# Reshaping a nanobody against the iron transporter FeoA

The starting design was a 121-residue nanobody set against FeoA mainly through its third binding loop, CDR3. Everything described here, from structures to effects on binding, was computed, and nothing was measured.

Target sequence: MPNNVCLLSDLTPGDSAIITSISEEAPDAVRRRLNDLGFAPGTPITMTRRAPMGDPSMFRLRDYNICLRKSEAQQLHVTTPTSP

Starting nanobody: QVQLVESGGGLVQAGGSLRLSCTASGYSINIIAYAWYRQAPGKERELVAAIDLGGSTKYADSVKGRFTISRDNTKNTVSLQMDSLKPEDTAVYYCNAIDQDRDGFLMFEFWGQGTQVTVSS

Structure prediction before any mutation:
């Protein structure tokens, strides 16, 4: 069954996904920082919750809890599993 | 790295007041939002109040009108004034902060260790 391709910013609380790429339009410093923190292709990530004011969104990756604004989360491409 | 230290918890009779305080410290911190959460035994952690950098606030319905959140950006401190306390307010209260990374691209969430608030009948 094919996986859904979407943006990390499209996830809602409780959703899990696998990172596929970082947008080519992301600034080099942002891309480098995200890679250093473990946002690499093949890495599982879970959207855990949204901050009380609506942004940023909070994610669990490896052993990290990290926040990304929607503008940053839009730079990450992910796949989500689909039900058969 | 940000550290959050809560204070002001304790035992109080119903109808009383407490003021919680939380001070953020660390290297080159820029806290864009604070929140207070609480967790009673056997229950899930719940939002109590939040305040952003511009001073906008949000409260849980159960505490609205009784609790007031405020922040002092020069001291990197957030406070929760808790009035008209009820036994159901008994919980461990956690300070929460979102610090903006030095580069301004990413943000990180930090939690305090918690302070016990016990409201007796």
């Amino acid at each position: 069954m094919p996986n859904n391709v979407c943006l990390l910013s499209d996830l809602t609380p409780g959703d899990s996904a696998i990172i596929t790429s970082i947008s080519e339009e992301a600034p080099d410093a942002v891309r480098r920082r995200l890679n250093d923190l473990g946002f690499a292709p093949g890495t599982p990530i879970t959207m855990t919750r949204r901050a009380p004011m609506g942004d940023p969104s909070m994610f669990r990756l490896r052993d990290y809890n990290i926040c990304l604004r929607k503008s940053e989360a839009q730079q990450l491409h992910v796949t989500t599993p689909t039900s058969p | 790295q940000v550290q959050l230290v809560e204070s002001g918890g304790g035992l109080v009779q119903a109808g009383g007041s407490l003021r919680l305080s939380c001070t953020a410290s660390g290297y080159s911190i820029n806290i864009i939002a604070y929140a207070w959460y609480r967790q009673a035994p056997g229950k899930e952690r719940e939002l109590v109040a939040a305040i952003d950098l511009g001073g906008s606030t949000k409260y849980a319905d159960s505490v609205k009108g009784r609790f007031t959140i405020s922040r002092d950006n020069t001291k990197n401190t957030v406070s929760l004034q808790m009035d008209s306390l009820k036994p159901e307010d008994t919980a461990v209260y956690y300070c929460n902060a979102i610090d903006q990374d030095r580069d301004g691209f990413l943000m990180f969430e930090f939690w305090g260790q918690g302070t016990q608030v016990t409201v007796s009948s």

Residues are numbered sequentially along each chain, without an antibody numbering scheme. All mutations were in the binder.

In CDR3, Phe105 and Leu106 rested against a target helix at Val30, Arg33 and Leu37. Met107 paired its backbone with the target's strand at Cys67, Phe108 covered target Ile66, and Ile98 met target Pro56 and Met58. Glu109 formed a salt bridge with target Arg49. The binder's framework residue Leu47 and CDR2 residues Ala50 and Lys58 surrounded target Pro52. Each candidate was compared with the incumbent, the best design up to that point.

## CDR3 and the neighbouring CDR2

Phe105→Leu was predicted to leave binding about the same. This CDR3 side chain traded target Val30 for Ala29, one greasy patch of helix for another, and the starting design stayed.

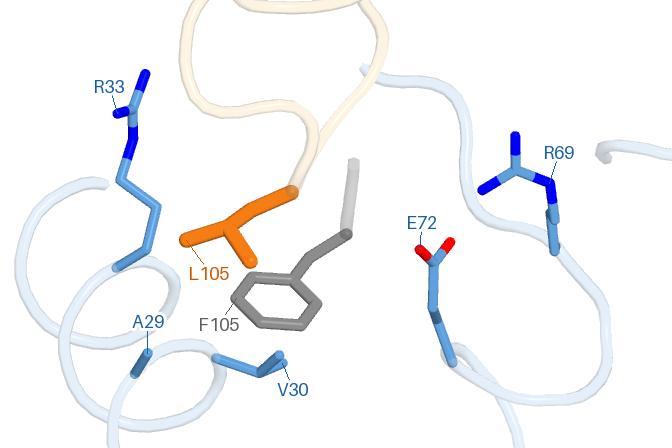
Phe105→Leu near target Ala29, Val30 and Arg33, with the old side chain gray, the new one orange and target residues blue. Only one of the repeated predictions is pictured each time, with dashes for its possible hydrogen bonds; the text follows the consensus of the predictions, so the two can differ.

Asp52→Thr + Asn96→Ser + Ile98→Ser was predicted to bind far more weakly, and no reliable complex emerged. Asp52 in CDR2 and Asn96 in CDR3 had only grazed the target, whereas Ile98 had covered target Pro56 and Met58. Losing that hydrophobic cover was a plausible cause, though not an isolated one.

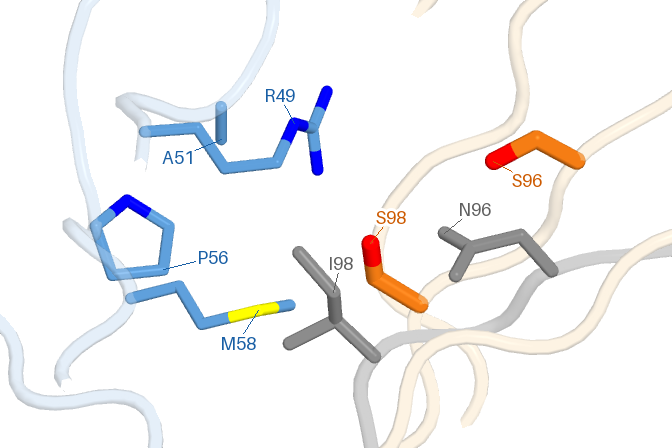
Ile98→Ser and Asn96→Ser near target Arg49, Pro56 and Met58.

For Asp52→Ser + Asp101→Glu + Phe105→Ile, predicted binding hardly moved. Ser52 gave up a faint touch on target Met53, the longer Glu101 in CDR3 reached a salt bridge with target Arg33, and Ile105 kept target Val30. Binder Glu109 also gained a backbone hydrogen bond to target Asn65, yet the set brought no net benefit and was dropped.

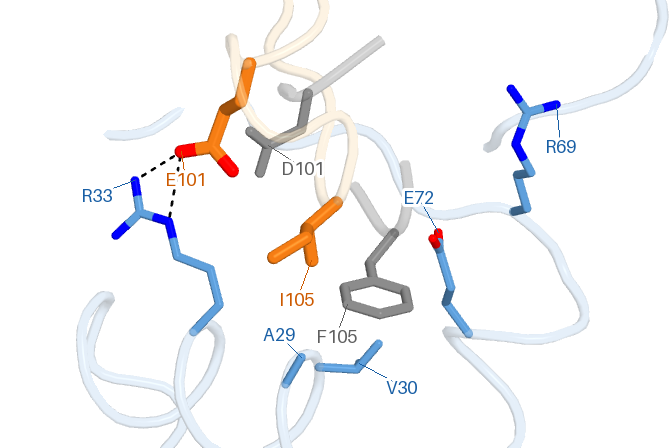
Phe105→Ile and Asp101→Glu near target Val30 and Arg33.

Ala50→Ser + Thr57→Val + Leu106→Tyr was predicted to be very harmful, leaving the placement uncertain. In CDR2, Ala50 had touched target Pro52 and Thr57 had skimmed target Met53. Tyrosine may have been too bulky for Leu106's place against the helix, but the CDR2 mutations could also have contributed.

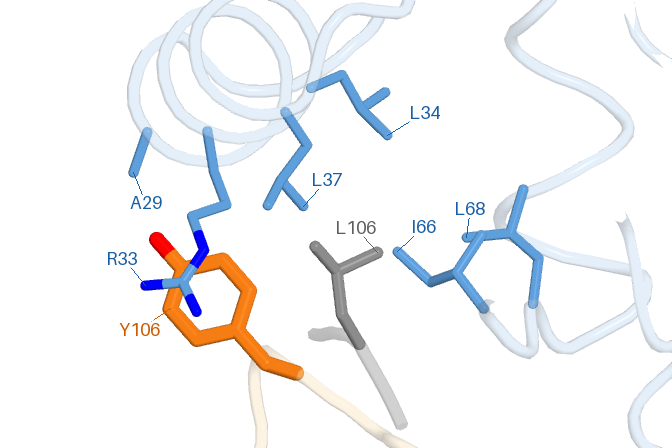
Leu106→Tyr, overlaid on the earlier pose, near target Arg33, Leu37 and Ile66.

## Beside the target's arginines

Asp101→Trp was predicted to be harmless, though no gain. Like the aspartate, the large ring only brushed target Arg33, suggesting room to spare at this edge. It was not kept.

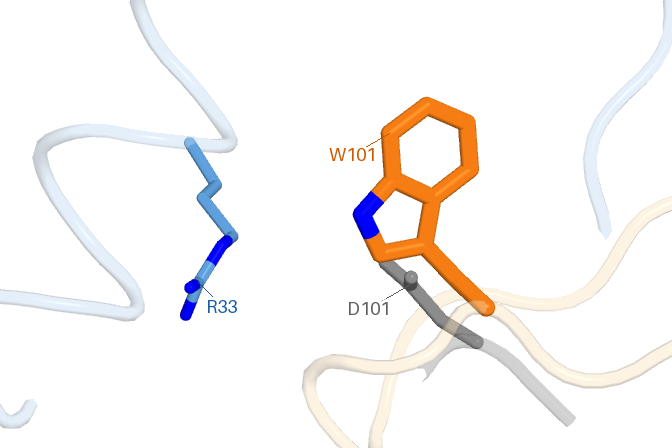
Asp101→Trp beside target Arg33.

With Gln100→Glu, the nanobody was predicted to bind more tightly. The CDR3 glutamine had hardly met target Arg69, but glutamate formed a salt bridge with it. The two side chains are nearly the same shape, so the added negative charge was the likely reason. This candidate became the incumbent.

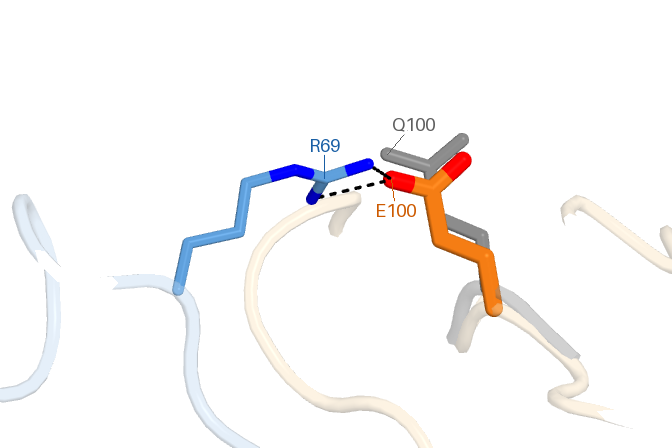
Gln100→Glu beside target Arg69.

## CDR1 and the middle of CDR3

Ala35→Pro was predicted to weaken binding. This CDR1 position went from grazing target Pro52 to resting against it, so the contacts did not explain the loss. Proline restricts the backbone and lacks an amide hydrogen, which may have disturbed the nanobody's fold.

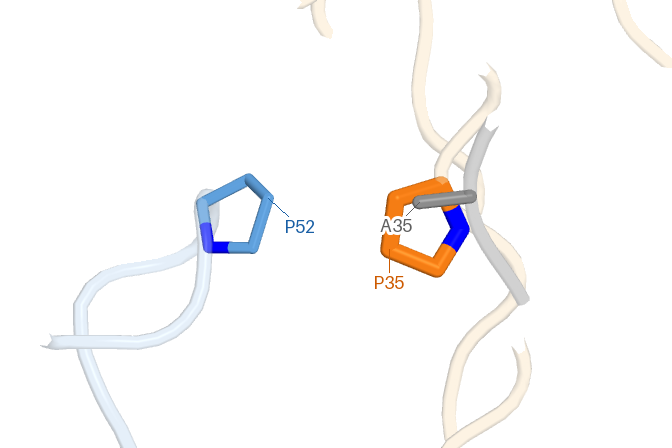
Ala35→Pro beside target Pro52.

Ala33→Leu + Asp103→Tyr + Leu106→Val was predicted to be helpful. In CDR1, Leu33 reached target Pro52 and Met53, where alanine had made no lasting contact. Val106 held target Leu37 and Ile66, as leucine had in the incumbent, and added Leu68. Tyr103 surrendered the aspartate's salt bridge to target Arg33 for a light touch. Broader hydrophobic contact may have outweighed that loss, but no single mutation could be credited. All three were carried forward.

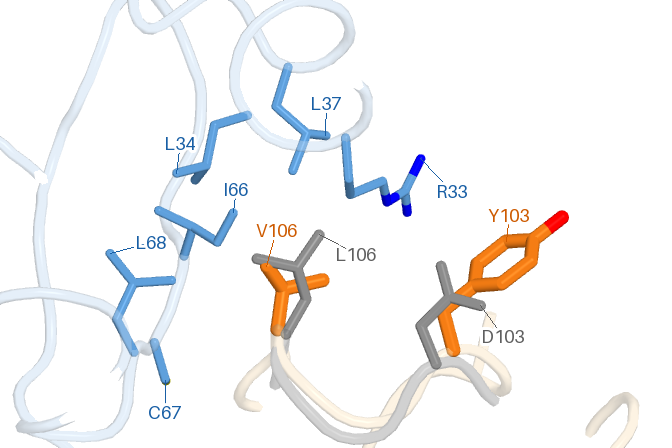
Leu106→Val and Asp103→Tyr near target Arg33, Leu37, Ile66 and Leu68.

## CDR3 along the target's strands

Glu109→Gly was predicted to bind far more weakly and gave no dependable pose. Glycine removed both the salt bridge to target Arg49 and the contact with target Met58, and probably loosened the backbone too.

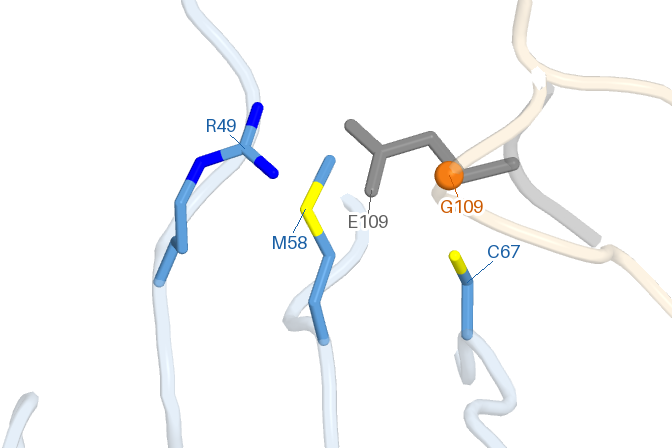
Glu109→Gly, overlaid on the earlier pose, near target Arg49 and Met58.

The candidate Ile98→Thr + Phe108→His + Glu109→Asp was also predicted to be very harmful. Asp109 preserved the glutamate's contacts, but Thr98 let go of target Pro56 and Met58, and His108 left target Ile66, merely skimming Asn65. That pointed toward the two lost hydrophobic side chains, without proving either responsible.

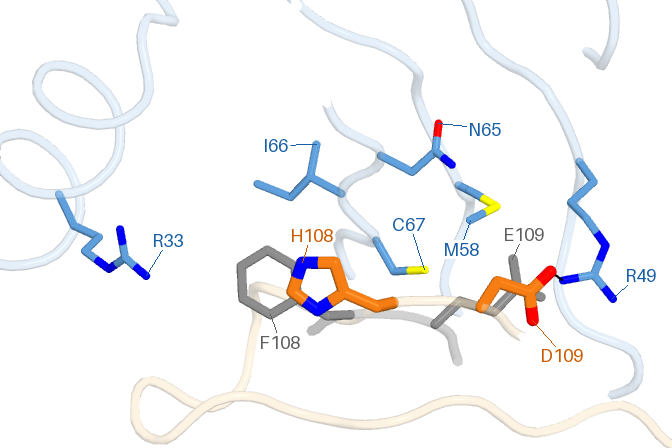
Glu109→Asp and Phe108→His near target Arg49, Met58, Asn65 and Ile66.

Gly104→Gln made no real difference to predicted binding. Glycine's backbone hydrogen bond to target Arg69 disappeared, and glutamine found no stable partner, so that bond seemed dispensable. The incumbent stayed.

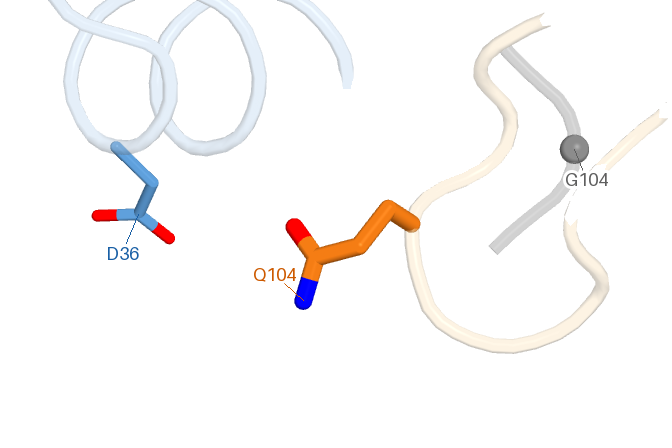
Gly104→Gln near target Asp36, with the old binder overlaid on the new pose.

Ile98→Asn was predicted to bind more weakly. Where isoleucine had nestled against target Pro56 and Met58, the polar asparagine only brushed Pro56 and Cys67. Binder Leu33 also lost target Pro52 and Met53, and Phe105 lost target Glu72. This single mutation supported the inference that position 98 needed a hydrophobic side chain.

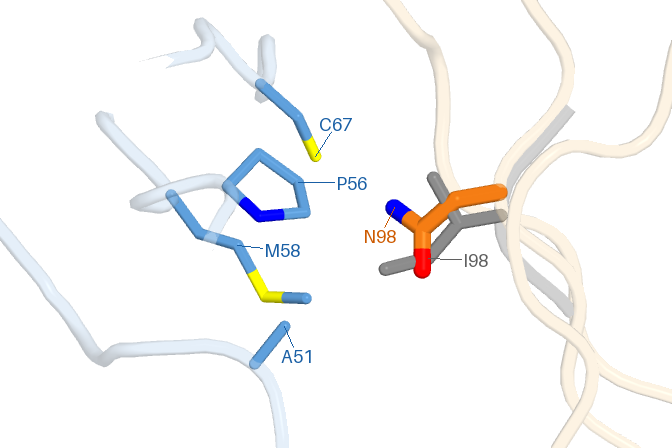
Ile98→Asn near target Pro56, Met58 and Cys67.

Predicted binding also fell with Glu109→Met. Methionine lay against target Arg49, Met58 and Cys67 but could not form the salt bridge, and binder Ile98 slipped off target Met58. Filling the space apparently did not replace the charge.

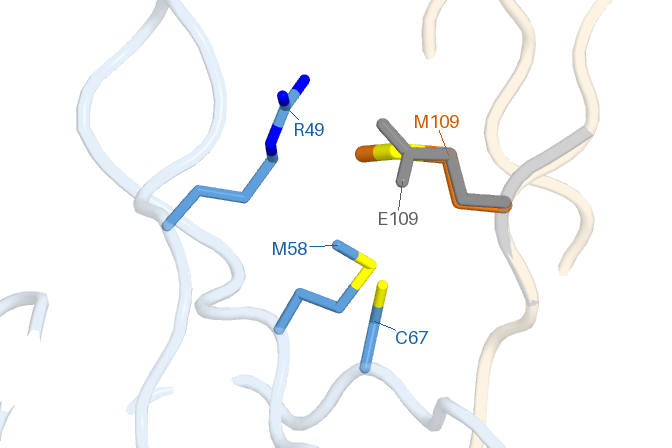
Glu109→Met near target Arg49, Met58 and Cys67.

Val106→Thr + Phe108→Ser + Glu109→Ile was predicted to be severely harmful, with no trustworthy binding mode. It put hydroxyl groups where hydrophobic side chains had met target Leu37, Ile66 and Leu68, and removed the acid facing target Arg49. Any of these could have contributed.

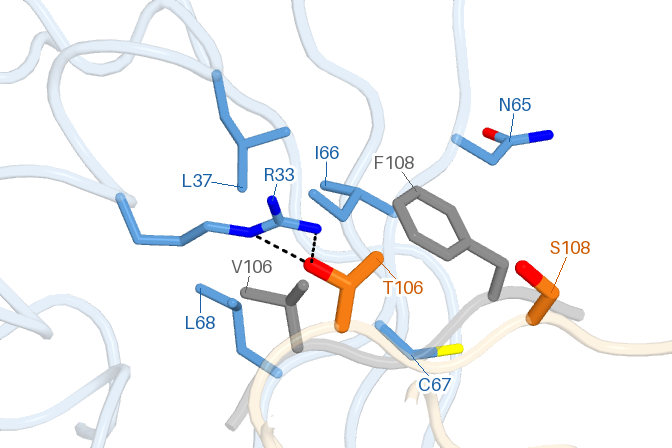
Val106→Thr and Phe108→Ser near target Leu37, Ile66 and Leu68.

## The target's proline loop and helix

Ala50→Trp was predicted to bind much more weakly. Tryptophan kept alanine's contact with target Pro52 and added Met53, while binder Phe108 gained target Leu37. However, binder Lys58 lost its hydrogen bond to the target's Pro52 backbone. The bulky ring probably forced a poorer fit despite the added contact.

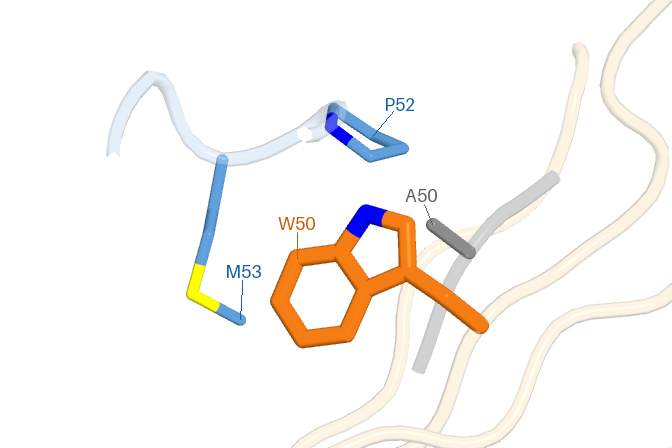
Ala50→Trp beside target Pro52 and Met53.

For Ala50→Val + Ile51→Tyr + Glu109→Trp, the prediction was far weaker binding and an unresolved pose. Both CDR2 side chains grew beside the target's Pro52–Met53 loop, which Ile51 had scarcely touched, and the acid facing target Arg49 was gone. Crowding and lost charge could not be separated.

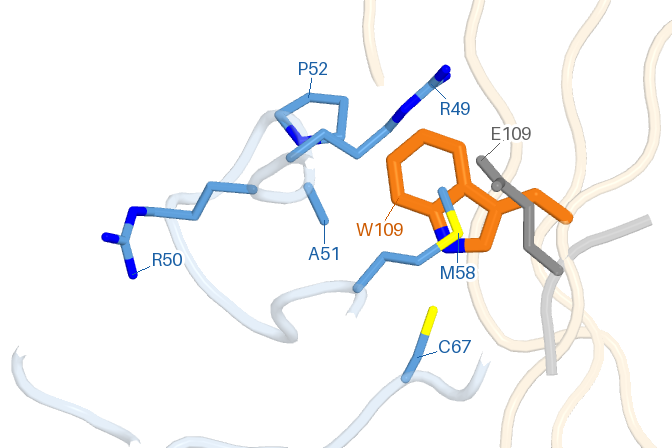
Glu109→Trp near target Arg49, Met58 and Cys67.

Phe105→Ile, alone this time, was predicted to bind more tightly and became the incumbent. Isoleucine kept target Val30 and Arg33 and exchanged Glu72 for Ala29, while binder Lys58 settled against target Pro52. The compact, branched side chain may have suited the helix better. Its earlier neutral showing had come with other mutations and on a different background.

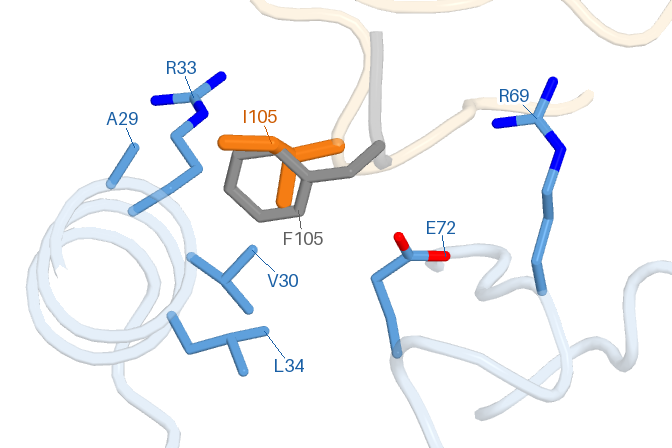
Phe105→Ile near target Ala29, Val30, Arg33 and Glu72.

Gly104→Val + Val106→Arg + Met107→Glu was predicted to be very harmful. Val104 lost a faint touch on target Arg69, and Arg106 abandoned target Leu37, Ile66 and Leu68, only grazing Asn65. Glu107 lost methionine's contacts with target Pro56 and Cys67 through Arg69, including the backbone pairing. Elsewhere, the binder's Tyr37 hydrogen bond to target Arg49 and Asp101 salt bridge to target Arg33 vanished, while CDR2 gained contact with target Met53. Placing charges on a largely hydrophobic surface probably displaced the loop.

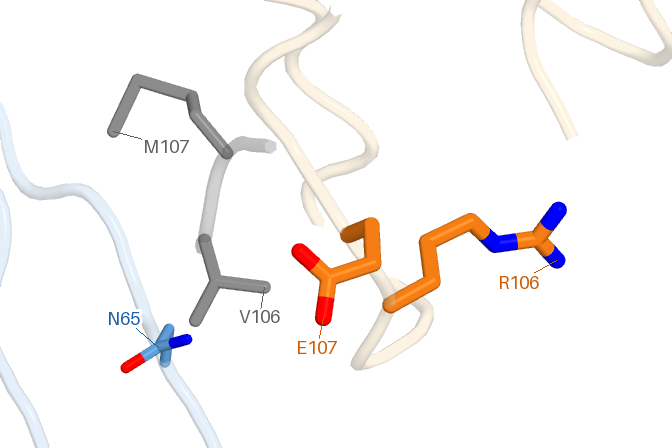
Met107→Glu and Val106→Arg near target Asn65, with the old binder overlaid on the new pose.

Thr57→Trp + Ile105→Trp + Glu109→Trp was predicted to bind far more weakly. Position 57 still just skimmed target Met53, and Trp105 kept target Arg33 but lost Ala29 and Val30. Trp109 spread over target Arg49, Arg50, Ala51, Met58 and Cys67 without a salt bridge. The binder's Tyr37 hydrogen bond and Ile98 contact with target Met58 also went. Large rings seemed a poor substitute for matched shape and charge.

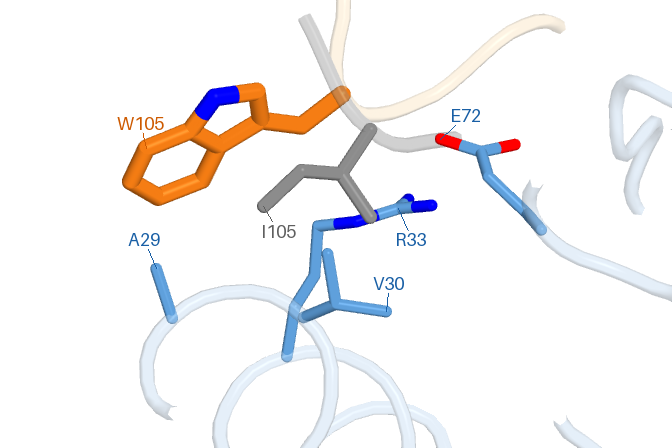
Ile105→Trp near target Ala29, Val30 and Arg33.

## The assembled interface

The best design carried Ala33→Leu + Gln100→Glu + Asp103→Tyr + Phe105→Ile + Leu106→Val. It was predicted to bind far more tightly than the start, with a confidently modelled interface.

Final nanobody: QVQLVESGGGLVQAGGSLRLSCTASGYSINIILYAWYRQAPGKERELVAAIDLGGSTKYADSVKGRFTISRDNTKNTVSLQMDSLKPEDTAVYYCNAIDEDRYGIVMFEFWGQGTQVTVSS

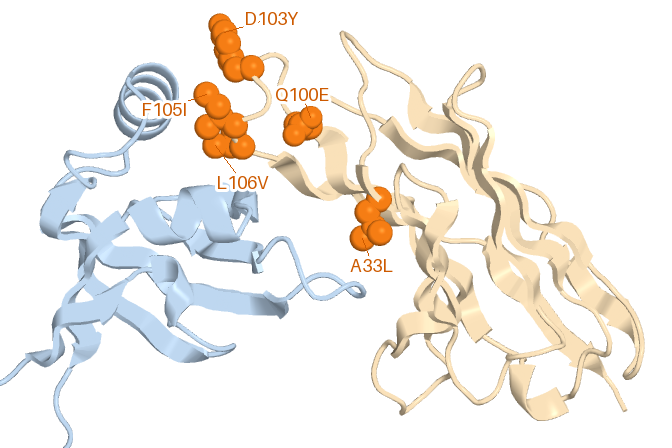
The final complex, with the target pale blue, the binder pale orange and side chains differing from the start as orange spheres.

Against FeoA, the predictions favored a hydrophobic CDR3 center flanked by acids. In the binder, Ile98 covered target Pro56 and Met58, Ile105 fitted the helix, Val106 and Phe108 shared target Ile66, and Met107 paired with the target's strand. Support was clearest at 98 and 105, since 106 through 108 changed only in combinations. Glutamates at 100 and 109 were favored opposite target Arg69 and Arg49, whereas positions 101 and 104 tolerated substitution. Around target Pro52, the preferred design combined Leu33, a small Ala50 and the hydrogen bond from Lys58.

The predictions argued against polar or charged side chains in the hydrophobic center, bulk at 50, proline at 35 and removing the acid at 109, even when the replacement touched more of the target.